# Side-chain swaps in a minibinder for a Barstar family protein

The target is a Barstar family protein from Deinococcus, possibly a single domain of it.

Target sequence: MMDFPHTDELPSGLQPAPAEPRLWAAGARLMFRELELQHVQDKDDLMQALGRDLTLPPHFGHNWDALYDVLSDPATARPEAIHLCHLEAFRTAHPKLAADLLDVLLDAQSERARSGVGLWLLT

Starting binder sequence: SRELAEAEAERLQNERAAELFDEFLEKARFHETPLADEGREHLRQKYKRRIRRLVRDGRDVTDEDVERLAREAVAEARKEDEEYEAALQ

Predicted complex (target, then binder):
């Protein structure tokens, strides 16, 4: 059964991806992005993947504070789902980098929830 | 070893972030803001996490940077309080 993000409940934390996450997001009227972590080997690779896969601004600074700023910017935030593809393999291969990424994603999610703009993080 | 060097670097980063956050709290004086306890805790955690990000980014966070962050936090608290009071009208 698909969740409807326009209820009174906004997401907190990571949640399992449904079998068809793109279709789920379309039914929920969410912007949908897939972040592919399969080939990320270091922070530079990760920042490039983020800029590409999440369609971040072309002058996006490749650092954690800049990542938080762009993901939580109230001027551009929209209800959005991000599918974190191959997250568990990424956590195994690069545990510190994965922890730093998730800290920023969860921080941005919490800030957006306070503004009423959900960010669904699907794993 | 590489593992020991990484653990030491993380420990030093955490210690530095904690020091900067203590300075931030002294300068921001959150206990003196008119926010409700939940709003105050939210801003406290938001800026704690921001300071941690700046340290992990390798930024040289100065006393002037901490003062700027404290002023930003107070301005944000004041804005939230004004919005809450307006909603009660």
């Amino acid at each position: 059964m698909m969740d409807f993000p326009h209820t009174d409940e906004l997401p907190s934390g990571l949640q399992p991806a449904p079998a068809e996450p793109r279709l789920w997001a379309a039914g929920a009227r969410l912007m949908f992005r897939e972040l592919e972590l399969q080939h990320v080997q270091d922070k530079d690779d990760l920042m490039q993947a983020l800029g590409r896969d999440l369609t971040l601004p072309p002058h996006f600074g490749h650092n954690w504070d800049a990542l938080y700023d762009v993901l939580s910017d109230p001027a551009t935030a929209r209800p959005e789902a991000i599918h974190l593809c191959h997250l568990e393999a990424f956590r195994t291969a690069h545990p510190k980098l994965a922890a730093d990424l998730l800290d920023v994603l969860l921080d941005a999610q919490s800030e957006r929830a306070r503004s009423g703009v959900g960010l669904w993080l699907l794993t | 070893s590489r593992e020991l060097a990484e653990a030491e670097a993380e420990r030093l980063q955490n210690e530095r972030a904690a020091e900067l956050f203590d300075e931030f709290l002294e300068k921001a004086r959150f206990h003196e803001t008119p926010l409700a306890d939940e709003g105050r805790e939210h801003l406290r955690q938001k800026y704690k996490r921001r300071i941690r990000r700046l340290v992990r980014d390798g930024r040289d966070v100065t006393d002037e940077d901490v003062e700027r962050l404290a002023r930003e936090a107070v301005a944000e608290a004041r804005k939230e309080d004004e919005e809450y009071e307006a909603a009660l009208q």

All structures and binding effects here are computed estimates that only experiments could confirm.

1. Is Asp57Gly a predicted gain, loss or wash against our reference, the starting binder? A large loss. On the binder's second helix, Asp57 forms a salt bridge with target Lys43, rests against Asn63 and Trp64, and hydrogen-bonds to the backbone of Trp64 and Asp65. Glycine has no side chain for any of this, which probably explains why the complex no longer has a reliable pose.

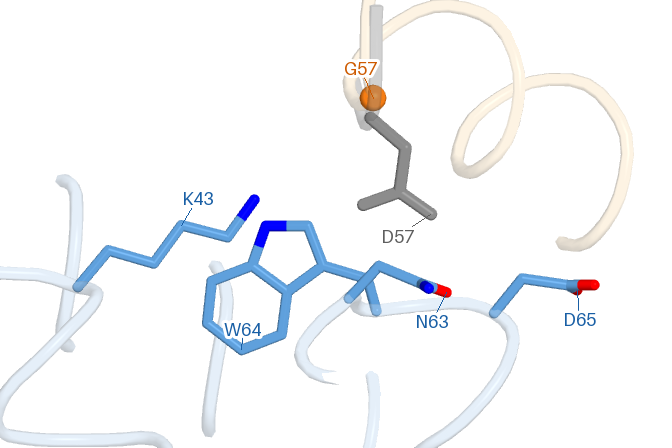
Asp57Gly laid onto the reference pose by target Lys43, Asn63, Trp64 and Asp65, with the old side chain gray, the new residue orange and the target's residues blue. Each close-up shows one of several predicted models, with close polar atoms joined by dashes; the text follows the consensus of the predictions, so the two can differ.

2. Is the Glu23Arg variant predicted to bind worse than the reference? No, it looks equivalent. Neither residue keeps a steady contact with the target from this spot on the binder's first helix, so even a charge reversal seems to pass unnoticed. The reference stays.

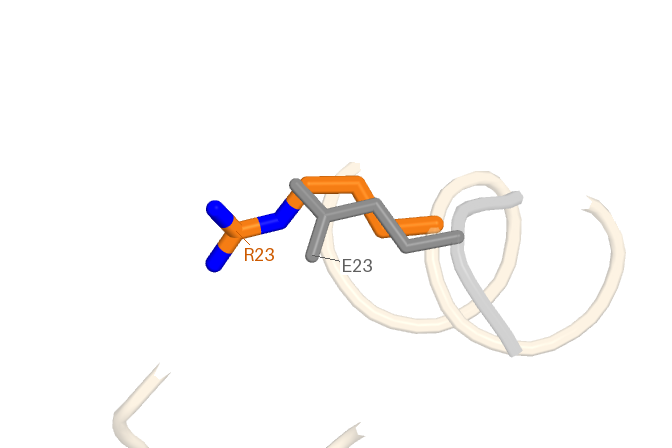
Glu23Arg, with no target residue near enough to draw.

3. Which is expected to bind more tightly, the reference or a variant with Lys46Arg and Arg56Trp? The reference, by far. On the binder's second helix, Lys46 pairs with target Glu111 and Arg56 with target Asp100. The variant has no dependable pose. The first swap keeps its charge while the second trades charge for a bulky ring, making Trp56 the likelier culprit, though this pair cannot prove it.

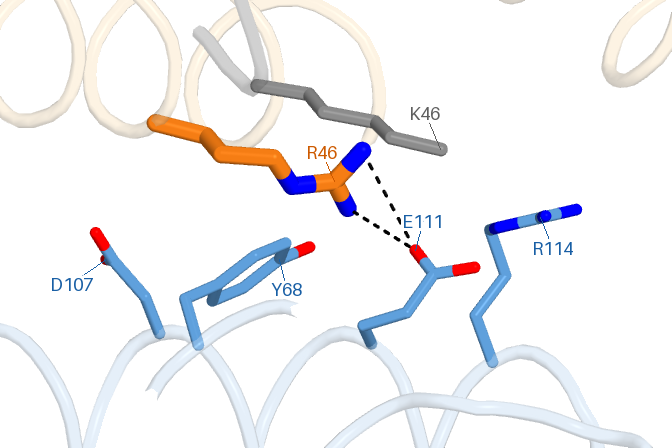
Lys46Arg near target Tyr68, Asp107, Glu111 and Arg114.

4. Does Arg50Lys compute as a gain, a loss or a wash? A gain, and it becomes the reference. Arginine and lysine both form a salt bridge from the binder's second helix to target Asp65. Positive charge suits that partner, but the contacts don't reveal why lysine does better.

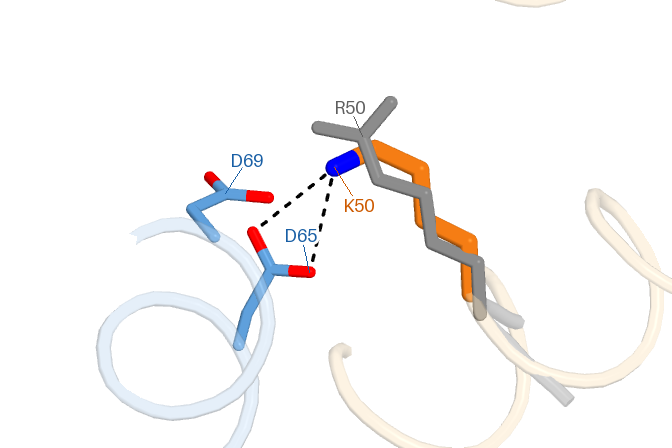
Arg50Lys beside target Asp65 and Asp69.

5. Does Leu54His weaken predicted binding? Yes, it does. One helical turn along, binder Leu54 lies against target Asp65. Histidine does the same, and binder Lys50 even picks up a salt bridge to target Asp69. The polar ring may fit less comfortably than leucine, but the contacts offer no clear explanation. Leu54 stays.

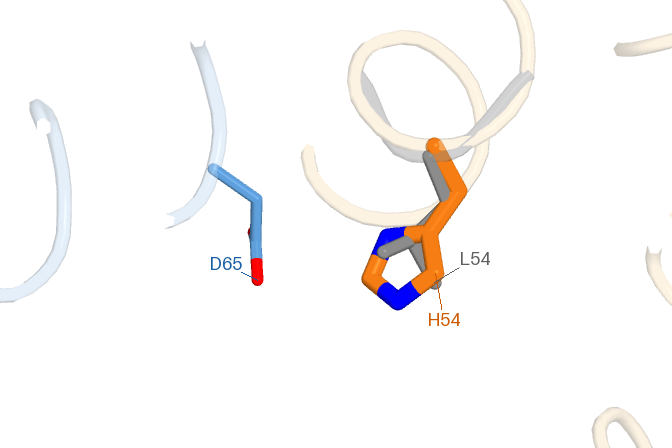
Leu54His next to target Asp65.

6. Between Asp57Glu and the reference, which has the stronger modelled binding? The reference, by a wide margin. Glutamate keeps the negative charge, yet the binder loses its well-defined pose. One extra carbon probably leaves the carboxylate badly placed to meet both target Lys43 and the backbone of Trp64 and Asp65.

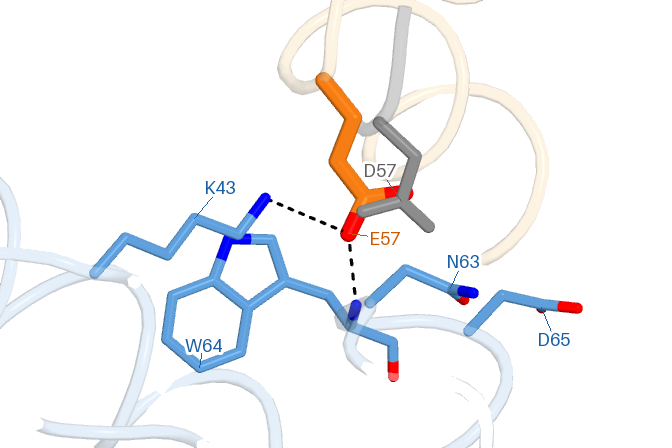
Asp57Glu among target Lys43, Asn63, Trp64 and Asp65.

7. What is the forecast for Lys46Ala with Arg49Lys: gain, loss or wash? A gain, and both swaps enter the reference. On the binder's second helix, Ala46 gives up the salt bridge to target Glu111, while Lys49 keeps the one to Asp107 and also presses against that residue. On the first helix, binder Glu6 now leans on target Lys96 and Gln13 hydrogen-bonds to it, though Glu10 comes near the like-charged target Asp100. Neither swap can take sole credit, but the Glu111 bridge appears dispensable.

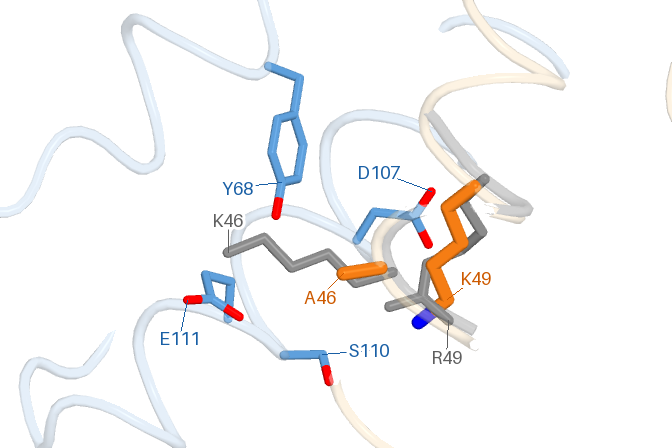
Arg49Lys and Lys46Ala near target Tyr68, Asp107, Ser110 and Glu111.

8. Is Arg68Ala expected to bind worse than the reference? Yes, much worse. Arg68 sits on the binder's third helix and makes no lasting contact with the target, yet alanine leaves the docking uncertain. Interface contacts cannot explain this; perhaps the arginine supports the binder's own fold. It stays in place.

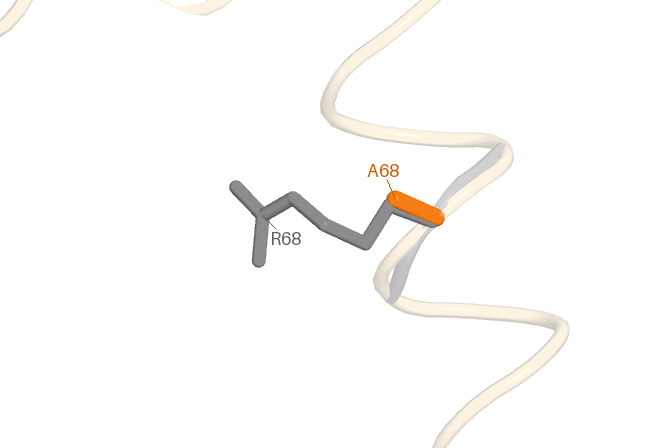
Arg68Ala laid onto the reference pose, with no target residue within drawing range.

9. Set Lys49Gly plus Arg56Phe against the reference: which is the tighter predicted binder? The reference, and it isn't close. Binder Lys49 pairs with target Asp107, and binder Arg56 now bridges both Asp100 and Asp103. The variant removes two positive charges facing this acidic stretch, adds a helix-loosening glycine, and settles into no convincing pose. Either swap could be responsible.

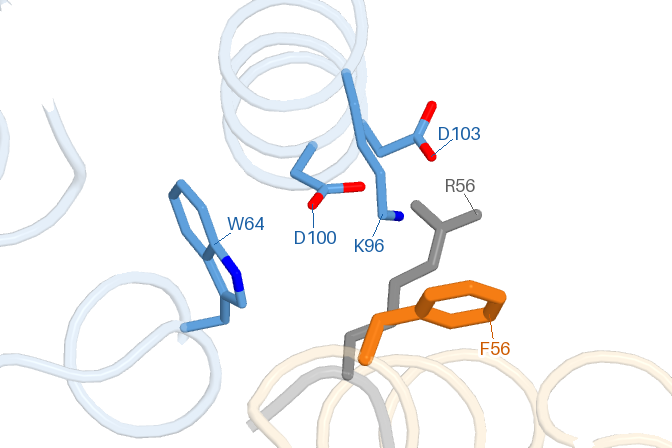
Arg56Phe laid onto the reference pose near target Trp64, Lys96, Asp100 and Asp103.

10. Do Glu6Gln and Lys49Ser add up to a predicted gain, loss or wash? A large loss. Binder Gln6 only grazes target Lys96, where glutamate nestled against it, and the short, neutral Ser49 hardly reaches target Asp107. Binder Glu10 also loses a salt bridge to Lys96. Two like-charge encounters disappear, but that relief seems too small to offset the lost attractions. The reference keeps both original residues.

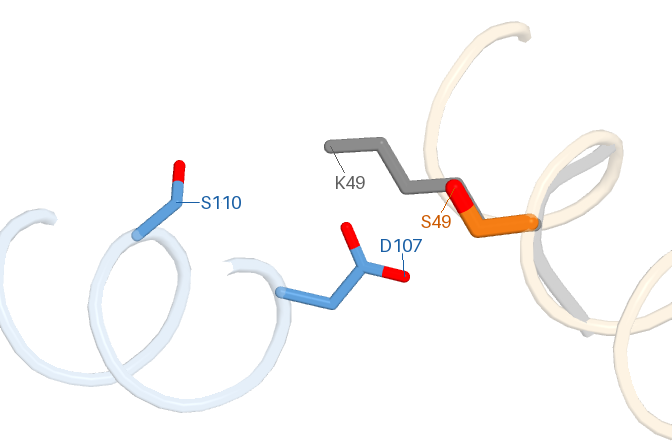
Lys49Ser near target Asp107 and Ser110.

11. Does Glu80Asp bind worse in the predictions? No, about the same. Glu80, on the binder's third helix, only brushes target Arg114, and the shorter aspartate has no steady contact at all. There was apparently little to lose, and the swap is not adopted.

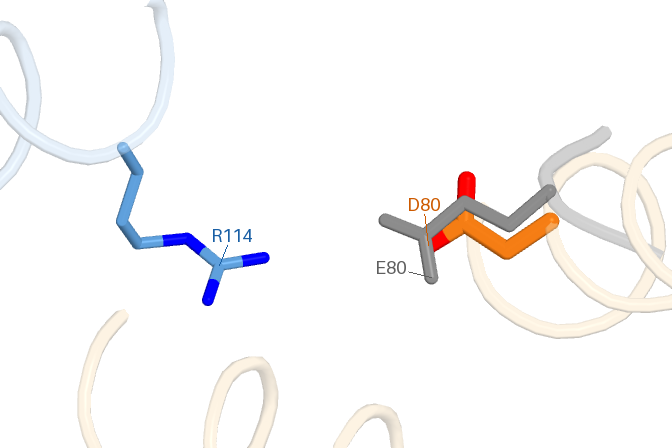
Glu80Asp near target Arg114.

12. Which should bind more tightly by computation, Glu6His or the reference? Neither; they look equivalent, so Glu6 stays. Histidine gives up the glutamate's contact with target Lys96 at no evident cost. That suggests binder position 6 is forgiving and points to Lys49Ser as the main problem in variant 10, although histidine is not a direct test of glutamine.

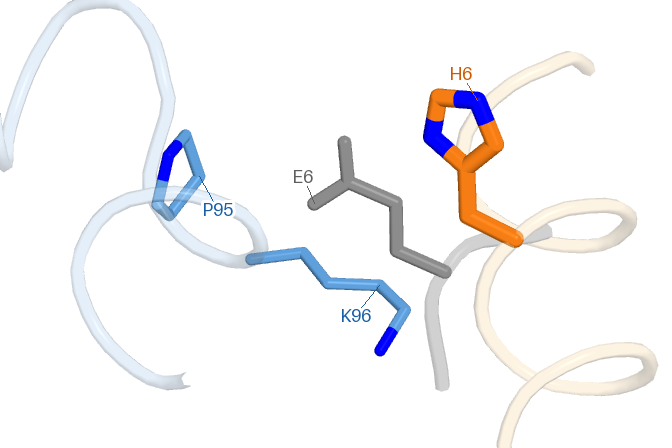
Glu6His near target Pro95 and Lys96.

13. Is Arg56Glu a gain, a loss or a wash for modelled binding? A heavy loss. Binder Arg56 lies near the like-charged target Lys96, which a glutamate might suit, but its salt bridges go to Asp100 and Asp103. Reversing the charge likely turns both attractions into repulsions, and no trustworthy pose remains.

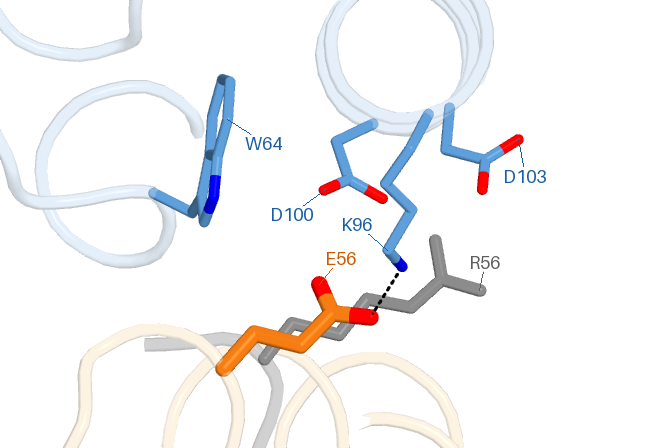
Arg56Glu among target Trp64, Lys96, Asp100 and Asp103.

14. Is Gln13Glu predicted to fall behind the reference? No, it binds better in the model and becomes the new reference. On the binder's first helix, the glutamine's hydrogen bond to target Lys96 becomes a salt bridge. Glutamate has nearly the same shape, so it plausibly adds electrostatic attraction without needing a different fit.

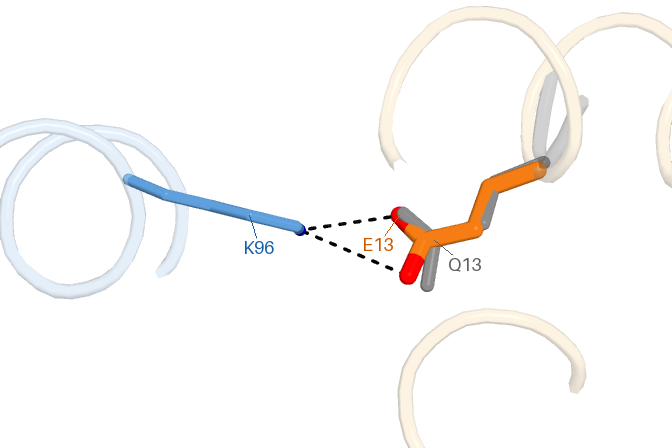
Gln13Glu beside target Lys96.

15. Compare Arg56Asn with the reference: which has the higher expected affinity? The reference does. The short, neutral asparagine just skims target Lys43, Trp64 and Asp100, and both of the arginine's salt bridges vanish. Binder Arg53 gains a bridge to target Asp107, but binder Arg2 lets go of Ala93 and His94, and binder Glu6 of Lys96. Again, position 56 seems to need a long, positive side chain.

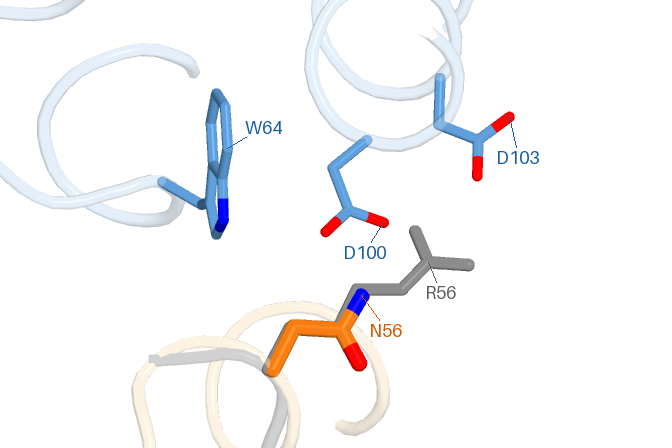
Arg56Asn near target Trp64, Asp100 and Asp103.

16. Does Asp57Ala come out as a predicted gain, loss or wash? A large loss, with no reliable pose. Alanine favors helices but cannot pair with target Lys43 or accept hydrogen bonds from the target's backbone. Since glycine and glutamate also lose badly, this site appears to need both aspartate's carboxylate and its length.

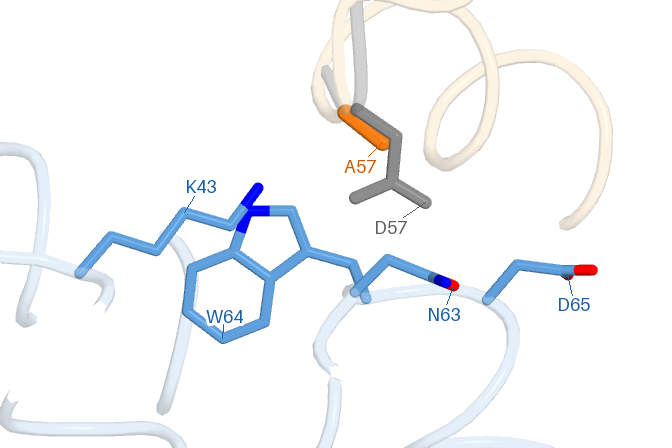
Asp57Ala laid onto the reference pose by target Lys43, Asn63, Trp64 and Asp65.

The best design overall is variant 14, which carries Gln13Glu, Lys46Ala, Arg49Lys and Arg50Lys. It has a confidently modelled interface and is predicted to bind far better than the starting design.

Final binder sequence: SRELAEAEAERLENERAAELFDEFLEKARFHETPLADEGREHLRQAYKKKIRRLVRDGRDVTDEDVERLAREAVAEARKEDEEYEAALQ

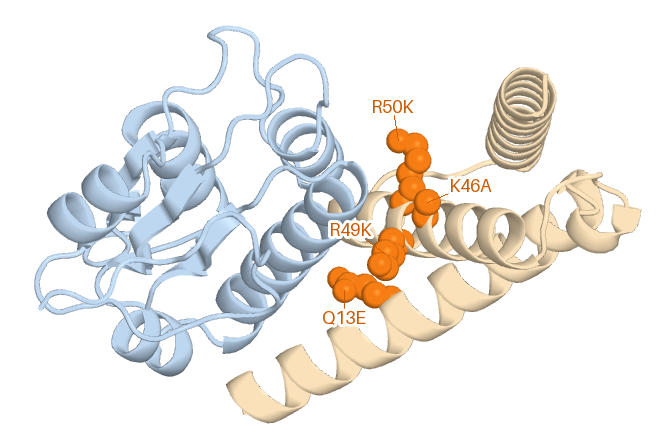
The final complex, with the target pale blue, the binder pale orange and the side chains that differ from the start as orange spheres.

So what does this target want? The predictions favor a second helix with aspartate at binder position 57, meeting target Lys43 and the backbone of Trp64 and Asp65. Around it, they favor long, positive side chains facing the target's aspartates: Arg56 for Asp100 and Asp103, Lys49 for Asp107, and Lys50 for Asp65, with leucine preferred to histidine at 54. Binder Arg52 also pairs with target Asp107, Arg53 lies across Trp64, Asp65 and Tyr68, and His42 and Arg2 add hydrogen bonds, though none of these four was swapped.

On the binder's first helix, the predictions favor negative charge toward target Lys96, supplied by Glu13 alongside Glu10. Binder positions 6, 23 and 80 each tolerate a swap, and position 46 can do without its salt bridge. They argue against resizing or neutralizing Asp57, removing the positive charge at 56 or probably 49, and trimming Arg68 to alanine just because it sits away from the interface.